A lysine at the end of a helix, flanked by two aspartates, was the most distinctive residue of the site. It belonged to the target, a bacterial transcriptional regulator HTH-type FeoC domain-containing protein, and the binder was an antibody Fv. Every structure and outcome here was computed, and none was measured.

Target sequence: MLIAILSLFKERKTISLSDLSIHFKTDANAMQSMLNKLIDKDLIEHINFNCEGCSSGCKGCSFVNDKDIYKLKQHPV

Starting Fv: VH: QVQLQQSDAELVKPGASVKISCKASGYNFTSYSMHWVKQKPEQGLEWIGYIDPYNGDTKYNEKFKGKATLTADKSSSTAYMQLNSLTSEDSAVYFCKMGSSLYWGQGTTLTVSS VL: DIVMTQSQKFMSTSLGNRVSVTCKASQNIDFEYAWFQQKPGQSPKTLIYSFQIRASGVPDRFTGSGSGTDFTLTINNVQSEDLAEYFCQQDYSVPLTFGGGTKLEIK

Modelled complex:
Amino acid sequence: MLIAILSLFKERKTISLSDLSIHFKTDANAMQSMLNKLIDKDLIEHINFNCEGCSSGCKGCSFVNDKDIYKLKQHPV
Amino acid sequence: QVQLQQSDAELVKPGASVKISCKASGYNFTSYSMHWVKQKPEQGLEWIGYIDPYNGDTKYNEKFKGKATLTADKSSSTAYMQLNSLTSEDSAVYFCKMGSSLYWGQGTTLTVSS
Amino acid sequence: DIVMTQSQKFMSTSLGNRVSVTCKASQNIDFEYAWFQQKPGQSPKTLIYSFQIRASGVPDRFTGSGSGTDFTLTINNVQSEDLAEYFCQQDYSVPLTFGGGTKLEIK
């Protein structure tokens, strides 16, 4: 399962917890446990979206509706 | 370039304490846990524990609880390991390591001699 | 604690050959292992880490294989600079544990 999750992150640069749960047909708690393992290994990281990153503030921010978004962690060379 | 620059070799007497430093550069220091590993000649490698520099959380190998104390200073990008109540069994090379398996420091040789 | 066993302490080979360094875990650890290379007088260098990912700057002639309890580091086309000791490590659960090492000699 963990290898399949990592392969999906290689195809999709950012993925939400809900999209992962749907894709793998796995409940959110079980998915979160697997993501936590990958985070602890520095393979993925949680993205904290902040409405400060939108030009129109929180009310105009259309791209952040899911607080649990993850991406591959880029290691320095 | 990622670099983990450890403090110089130490020669100390039994009963003393020592603080080994590991200065990180070339990456975001708070984005990775810092692990510590002991290597004795002929006895191989032992994991001591880690610190999360972001929040200060630590995890220790039970063998090293009370022996080792891990700290980190975000402002200087430096992790520290203090070893207490030294005996000859603490004579080893000690490494810091970025994350569980990414980059290793150059090692710090500790010699505990009467 | 998970015991990591490298049954061969020493191995000898010739330039250009293929060698396999083996490691056995005392329980199922899936793909949650790493391989390190330590040359004489140097610190360890990461070759392979969790899920068989090759570390940056490591030649593709180094590969990790196996899952569960039996793991292999394969070195293809052995070069003179591969004279080193090789260690496995598990990062499935704390405390992290290491194999006893395998010294590779090149004739």
């Amino acid at each position: 399962m963990l290898i399949a999750i990592l392969s999906l992150f290689k195809e999709r640069k950012t993925i939400s917890l809900s999209d992962l749960s749907i894709h793998f047909k796995t409940d959110a708690n079980a998915m979160q446990s697997m993501l936590n393992k990958l985070i602890d290994k520095d393979l993925i990281e949680h993205i904290n979206f902040n409405c400060e990153g939108c030009s129109s503030g929180c009310k105009g921010c259309s791209f952040v509706n899911d607080k649990d978004i993850y991406k591959l962690k880029q290691h320095p060379v | 370039q990622v670099q983990l620059q450890q403090s110089d070799a130490e020669l100390v007497k039994p009963g003393a304490s020592v603080k080994i430093s590991c200065k990180a550069s070339g990456y975001n220091f708070t984005s990775y846990s810092m692990h510590w590993v002991k290597q004795k000649p002929e006895q191989g490698l032992e994991w001591i524990g880690y610190i999360d520099p972001y929040n200060g959380d630590t995890k220790y190998n039970e063998k090293f609880k009370g022996k080792a104390t891990l700290t980190a200073d975000k402002s200087s990008s430096t992790a520290y390991m203090q070893l207490n109540s030294l005996t000859s069994e603490d004579s080893a090379v000690y490494f810091c390591k970025m994350g569980s398996s990414l980059y290793w420091g150059q090692g710090t040789t500790l010699t505990v001699s009467s | 604690d998970i015991v990591m066993t490298q049954s061969q302490k020493f191995m000898s080979t010739s330039l250009g050959n293929r060698v396999s360094v083996t490691c056995k875990a005392s329980q199922n650890i899936d793909f949650e292992y790493a391989w390190f290379q330590q040359k004489p007088g140097q610190s360890p260098k990461t070759l392979i880490y969790s899920f068989q990912i090759r570390a940056s700057g490591v030649p593709d002639r180094f590969t990790g294989s196996g899952s569960g309890t039996d793991f292999t580091l394969t070195i293809n086309n052995v070069q003179s600079e591969d004279l080193a000791e090789y260690f496995c490590q598990q990062d499935y659960s704390v405390p992290l544990t290491f194999g006893g090492g395998t010294k590779l000699e090149i004739k």

Numbering ran sequentially along each chain, with binder residues marked heavy or light. The lysine, target Lys41, initially formed salt bridges with light Glu32 and Asp91. Light Phe51 lay against a hydrophobic patch that included target Leu2, Ile3, Leu6 and Leu43, while heavy Tyr32 met target Asp42 and the C-terminal tail. Each trial modified the parent, meaning the best design so far.

Trial 1, heavy p.Leu102Ile/light p.Tyr92Ser, scored below the parent. Heavy Leu102 in CDR-H3 had rested on target His75, and light Tyr92 in CDR-L3 had grazed target Lys37 and Lys41. The variant could not be placed reliably, so its contacts offered no explanation.

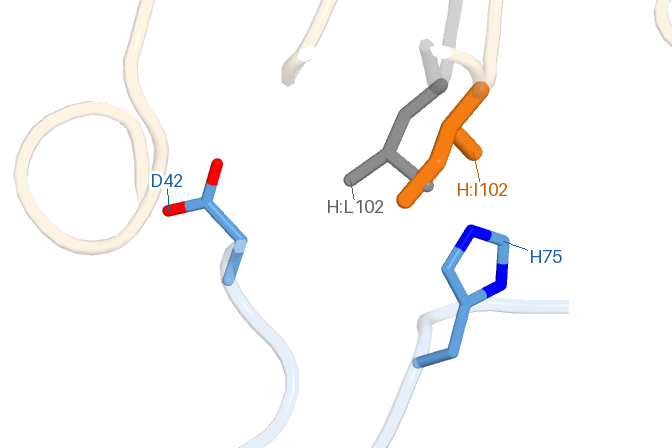
Heavy p.Leu102Ile, with the old side chain gray, the new one orange, and target Asp42 and His75 blue. Each close-up shows one of several predicted models, with close polar atoms joined by dashes; the text counts only contacts that most of the models share.

In trial 2, heavy p.Ser100Tyr/light p.Ser56Asn scored about level with the parent and was not kept. The CDR-H3 tyrosine brushed target Asp40 and Lys41 as well as Asp42, and the CDR-L2 asparagine brushed target Pro76 as well as Val77. Both reached further than the serines, but their contacts remained marginal.

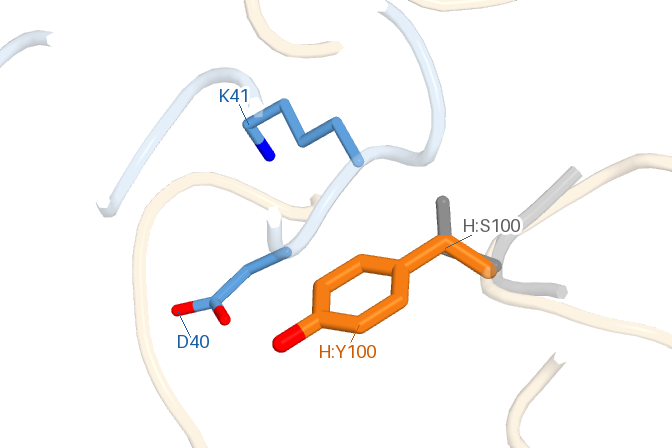
Heavy p.Ser100Tyr beside target Asp40 and Lys41.

The predicted effect of trial 3, heavy p.Tyr32Met/p.Gly99Tyr, was roughly neutral, and the parent stayed. Methionine preserved the CDR-H1 packing but, lacking a hydroxyl, lost the hydrogen bonds to target Gln74 and His75. Heavy Tyr99 leaned on target Lys41, and heavy Lys59 gained a salt bridge to target Asp40, so gains may have offset losses.

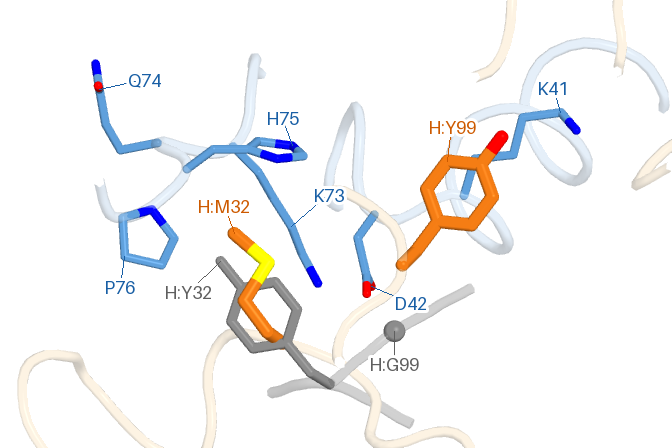
Heavy p.Tyr32Met/p.Gly99Tyr with target Lys41, Asp42 and Lys73 through Pro76.

Trial 4, heavy p.Leu102Phe/light p.Phe51Trp, was predicted to diminish binding sharply. Larger side chains replaced those meeting target His75 and the hydrophobic patch, and no dependable arrangement emerged. Crowding at either position was a possible cause.

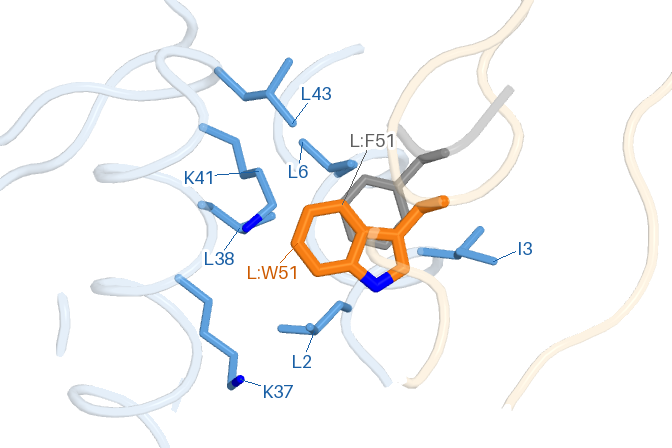
Light p.Phe51Trp among target residues including Leu2, Ile3, Leu6 and Leu43.

Trial 5, heavy p.Asp52Trp/light p.Ala55His, scored above the parent and replaced it. The CDR-H2 aspartate had made no lasting contact, whereas tryptophan lay across target Asn36, Ile39 and Asp40. The Fv shifted, bringing heavy Tyr32 onto target Ile39 and drawing heavy Val2 and Tyr27 off target Pro76. A broad ring plausibly suited this helix better than a negative charge near target Asp40. Light position 55 had no stable contact before or after, though its contribution was not isolated.

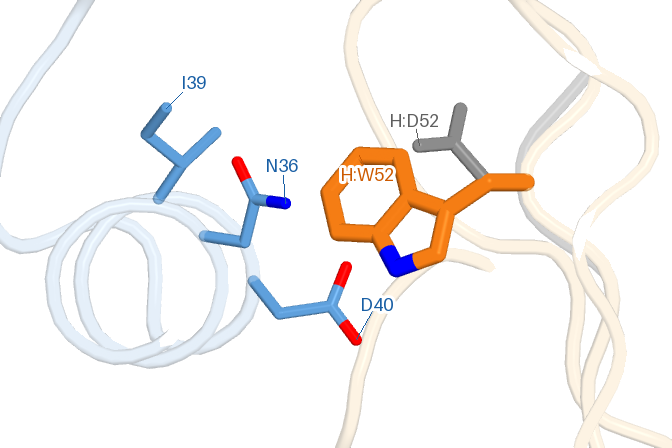
Heavy p.Asp52Trp with target Asn36, Ile39 and Asp40, the old binder laid onto the new pose.

For trial 6, heavy p.Met98Leu/light p.Leu96Tyr, the predicted effect was strongly positive, and both mutations were carried forward. Neither position, in CDR-H3 and CDR-L3 respectively, touched the target consistently before or after. Yet heavy Val2, Tyr27 and Tyr32 gathered around target Val77, while light Tyr49 and Ile53 released target His75. The benefit was probably indirect, perhaps through the way the loops sat together.

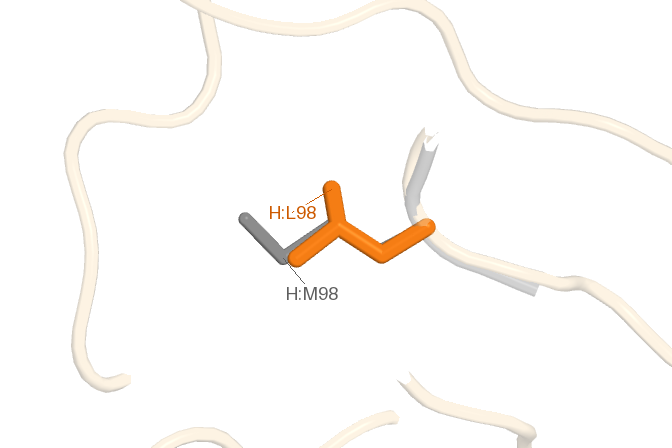
Heavy p.Met98Leu, with no target residue close enough to draw.

Trial 7, light p.Ile53Thr/p.Val94Glu, scored far below the parent. Light position 53 in CDR-L2 lost a faint contact with target Leu43, and light position 94 in CDR-L3 remained unengaged. Light Phe31 and Glu32 also came off target Ile3 and Leu2, suggesting a looser hold on the hydrophobic patch.

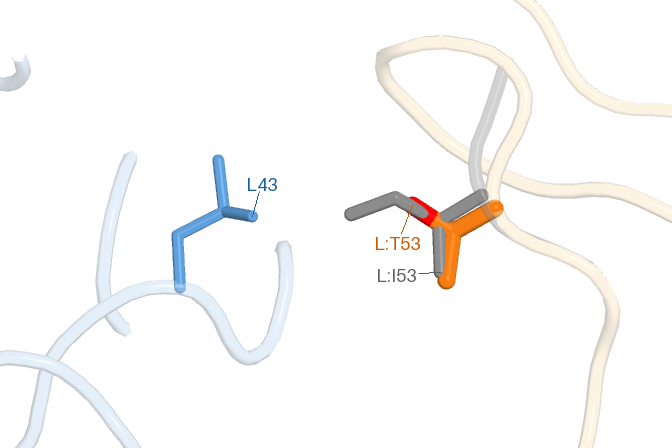
Light p.Ile53Thr beside target Leu43.

In trial 8, light p.Ser50Gly/p.Asp91Ile was predicted to diminish binding greatly. The serine had hydrogen-bonded to target Lys41, and the aspartate had paired with its charge. Neither replacement offered a polar side chain to the lysine, which may explain why the variant had no credible placement.

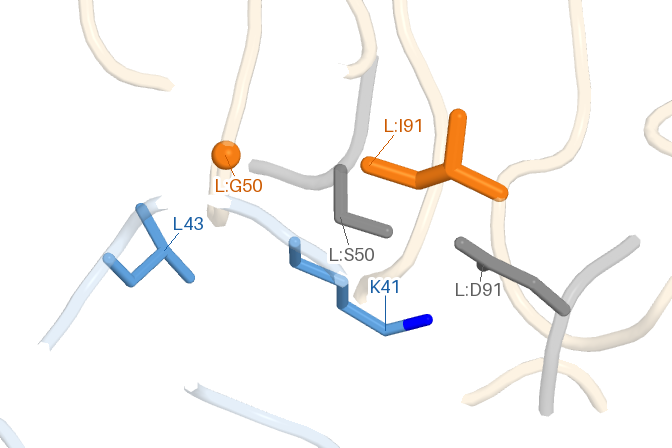
Light p.Ser50Gly/p.Asp91Ile with target Lys41 and Leu43.

Trial 9, heavy p.Asn28Thr/light p.Val94Glu, scored about the same as the parent and was set aside. Neither position engaged the target in either form. Because the glutamate was tolerated here, light p.Ile53Thr became the likelier cause of the drop in trial 7.

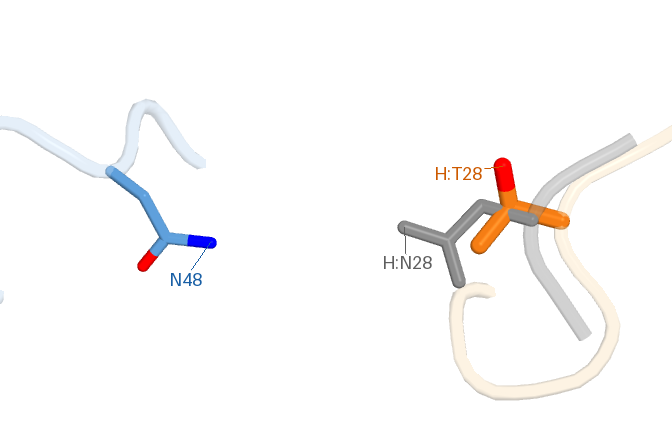
Heavy p.Asn28Thr with target Asn48.

Trial 10, heavy p.Ser33Ala/p.Tyr54Gly, was predicted to boost binding and became the parent. Alanine in CDR-H1 gave up the serine's side-chain hydrogen bond to target Asp40 but kept the backbone one, and the backbone of heavy Ser100 gained a bond to the same aspartate. Heavy position 54 had no persistent contact either way. Trimming the side chains may have let the aspartate settle against the binder's backbone, although neither mutation was tested alone.

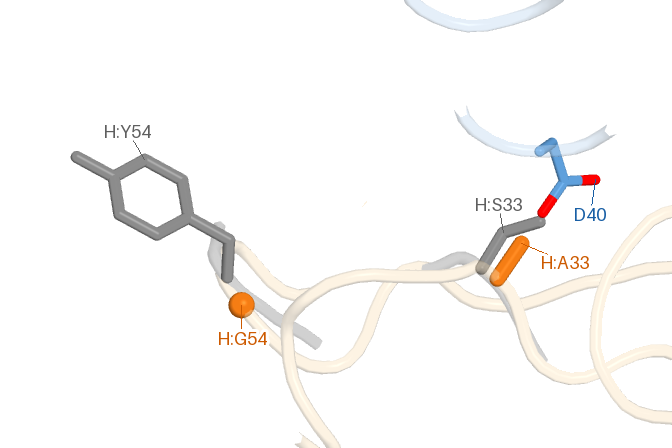
Heavy p.Ser33Ala/p.Tyr54Gly with target Asp40.

The predicted effect of trial 11, heavy p.Leu102Lys/light p.Asp91Gln, was strongly negative. Where leucine had simply rested on target Asp42, lysine added a salt bridge, but it also approached the like charge of target Lys73. Light Gln91 kept the backbone hydrogen bond to target Lys41 and lost the salt bridge. The new ion pair apparently could not repay these costs.

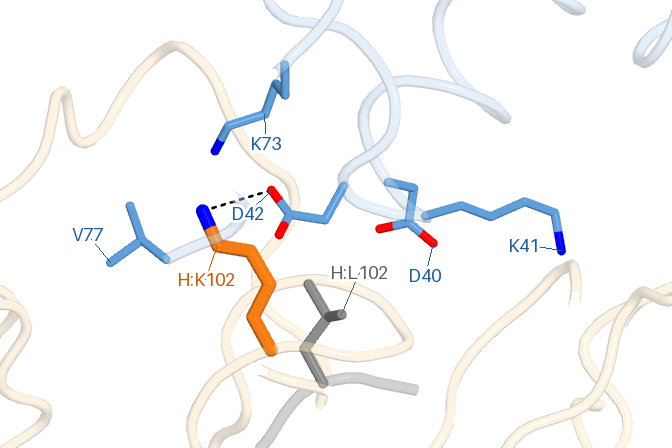
Heavy p.Leu102Lys with target Asp40, Lys41, Asp42, Lys73 and Val77.

Trial 12, heavy p.Ala33Ser/p.Trp52Tyr, scored below the parent. Both new side chains hydrogen-bonded to target Asp40, but heavy His35 and Ser100 lost bonds to it, and tyrosine lacked the tryptophan's contact with target Ile39. The hydroxyls seemed to displace existing partners while the smaller ring covered less of the helix.

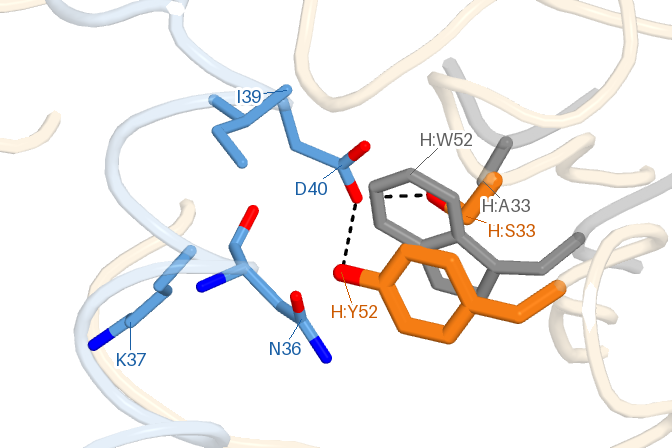
Heavy p.Ala33Ser/p.Trp52Tyr with target Asn36, Lys37, Ile39 and Asp40.

In trial 13, heavy p.Trp52Lys/light p.Ile53Thr scored far below the parent. Lysine exchanged the ring's broad packing for a salt bridge to target Asp40, and the Fv shifted, returning heavy Val2 and Tyr27 from target Val77 to Pro76. The already suspect threonine again lost touch with target Leu43, so the lysine could not take all the blame.

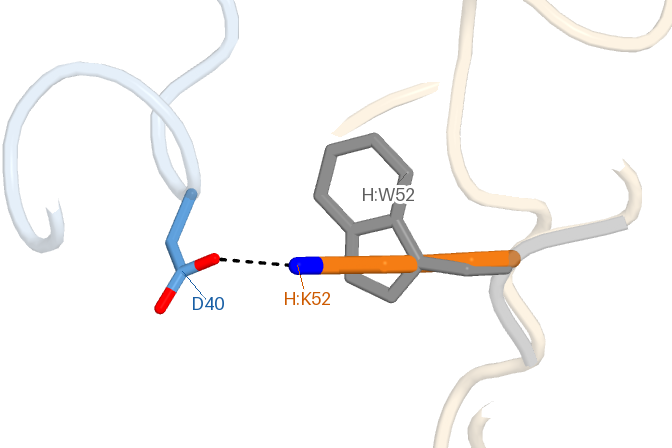
Heavy p.Trp52Lys with target Asp40, the old binder laid onto the new pose.

Trial 14, heavy p.Ala33Arg/light p.Glu32Tyr, had a large negative predicted effect. No trustworthy complex was obtained. Light Glu32 in CDR-L1 had formed salt bridges with target Lys37 and Lys41, which tyrosine could not supply, and arginine may have been too bulky for the alanine's place beside target Asp40.

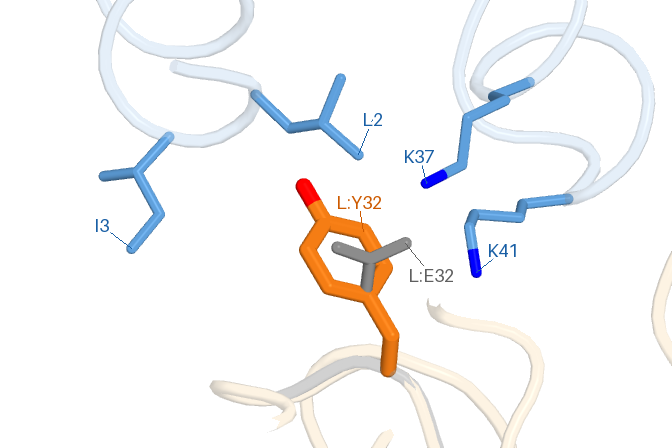
Light p.Glu32Tyr with target Leu2, Ile3, Lys37 and Lys41, the variant laid onto the parent's pose.

In trial 15, heavy p.Leu102Gln/light p.Phe51Leu was predicted to diminish binding markedly. Glutamine still lay against target Asp42, but leucine in CDR-L2 reached only target Leu43, where phenylalanine had also covered Ile3 and Leu6. Heavy Tyr32 and Ala33 lost hydrogen bonds too, and new contacts with the target's tail did not appear to compensate.

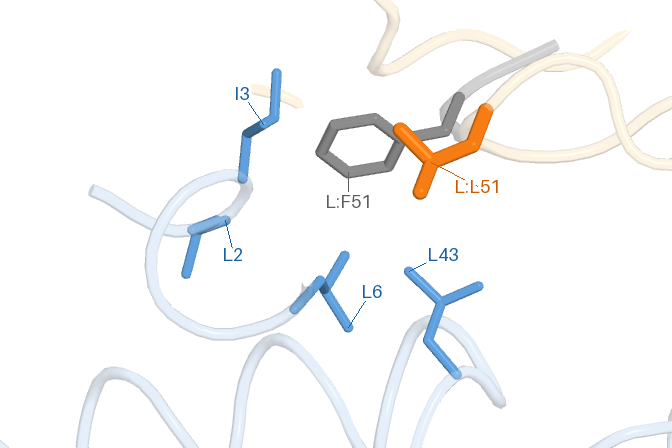
Light p.Phe51Leu with target Leu2, Ile3, Leu6 and Leu43.

Trial 16, heavy p.Gly99Arg/light p.Ser56Gly, scored far below the parent. The CDR-H3 glycine had only skimmed target Asp40. Arginine pressed against that residue and paired with target Asp42, but came near the positive target Lys73. Light position 56 lost its slight contact with target Pro76, and heavy Val2 and Tyr27 left target Val77. Repulsion and rearrangement could both have contributed.

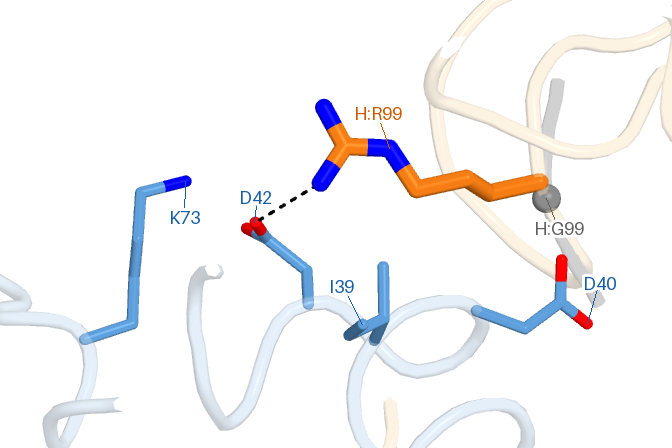
Heavy p.Gly99Arg with target Ile39, Asp40, Asp42 and Lys73.

For trial 17, heavy p.Gly99Glu/light p.Ser56Ile, the predicted effect was strongly negative. The original residues had made only glancing contacts, and the variant's position was too uncertain to interpret. Glutamate might have been repelled by target Asp40 and Asp42. Size alone was a weaker explanation, since an earlier parent had tolerated tyrosine there.

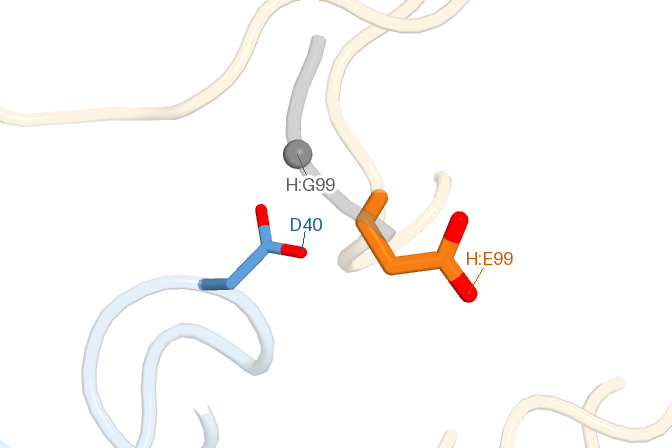
Heavy p.Gly99Glu beside target Asp40.

The best design was that of trial 10, which scored far above the start and had a confidently predicted interface. It carried heavy p.Ser33Ala/p.Asp52Trp/p.Tyr54Gly/p.Met98Leu and light p.Ala55His/p.Leu96Tyr.

Final Fv: VH: QVQLQQSDAELVKPGASVKISCKASGYNFTSYAMHWVKQKPEQGLEWIGYIWPGNGDTKYNEKFKGKATLTADKSSSTAYMQLNSLTSEDSAVYFCKLGSSLYWGQGTTLTVSS VL: DIVMTQSQKFMSTSLGNRVSVTCKASQNIDFEYAWFQQKPGQSPKTLIYSFQIRHSGVPDRFTGSGSGTDFTLTINNVQSEDLAEYFCQQDYSVPYTFGGGTKLEIK

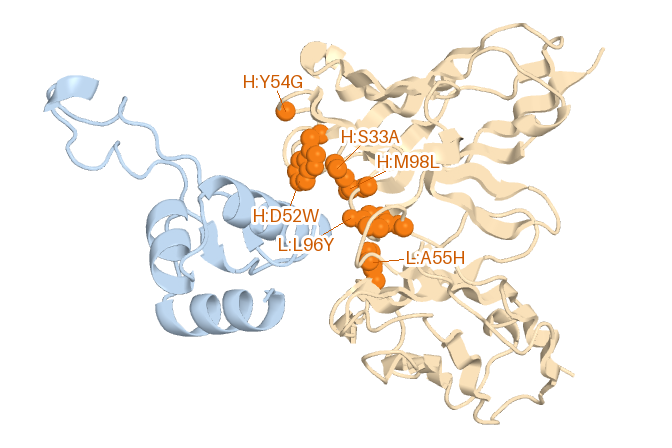
The whole final complex, with the target pale blue, the binder pale orange and side chains that differ from the start as orange spheres.

The predictions favored a binder that surrounded target Lys41 with acidic and polar groups, supplied by light Glu32, Asp91 and Ser50. The target's hydrophobic patch was best served by phenylalanines at light positions 31 and 51, with light Ile53 nearby. On the heavy chain, the preferred arrangement had a broad aromatic ring at position 52 against target Asn36, Ile39 and Asp40, with that aspartate also held by heavy His35 and the backbones of heavy Ala33 and Ser100. Heavy Val2, Tyr27, Tyr32 and Tyr103 enclosed target Val77. Heavy Leu98 and light Tyr96 were favored as a pair despite lacking steady target contacts.

The predictions disfavored designs that removed the acids around target Lys41, resized light Phe51, replaced heavy Leu102, or put charges at heavy positions 33, 52 or 99, even when a new salt bridge formed. Because the mutations came in pairs, each preference for a single position remained an inference.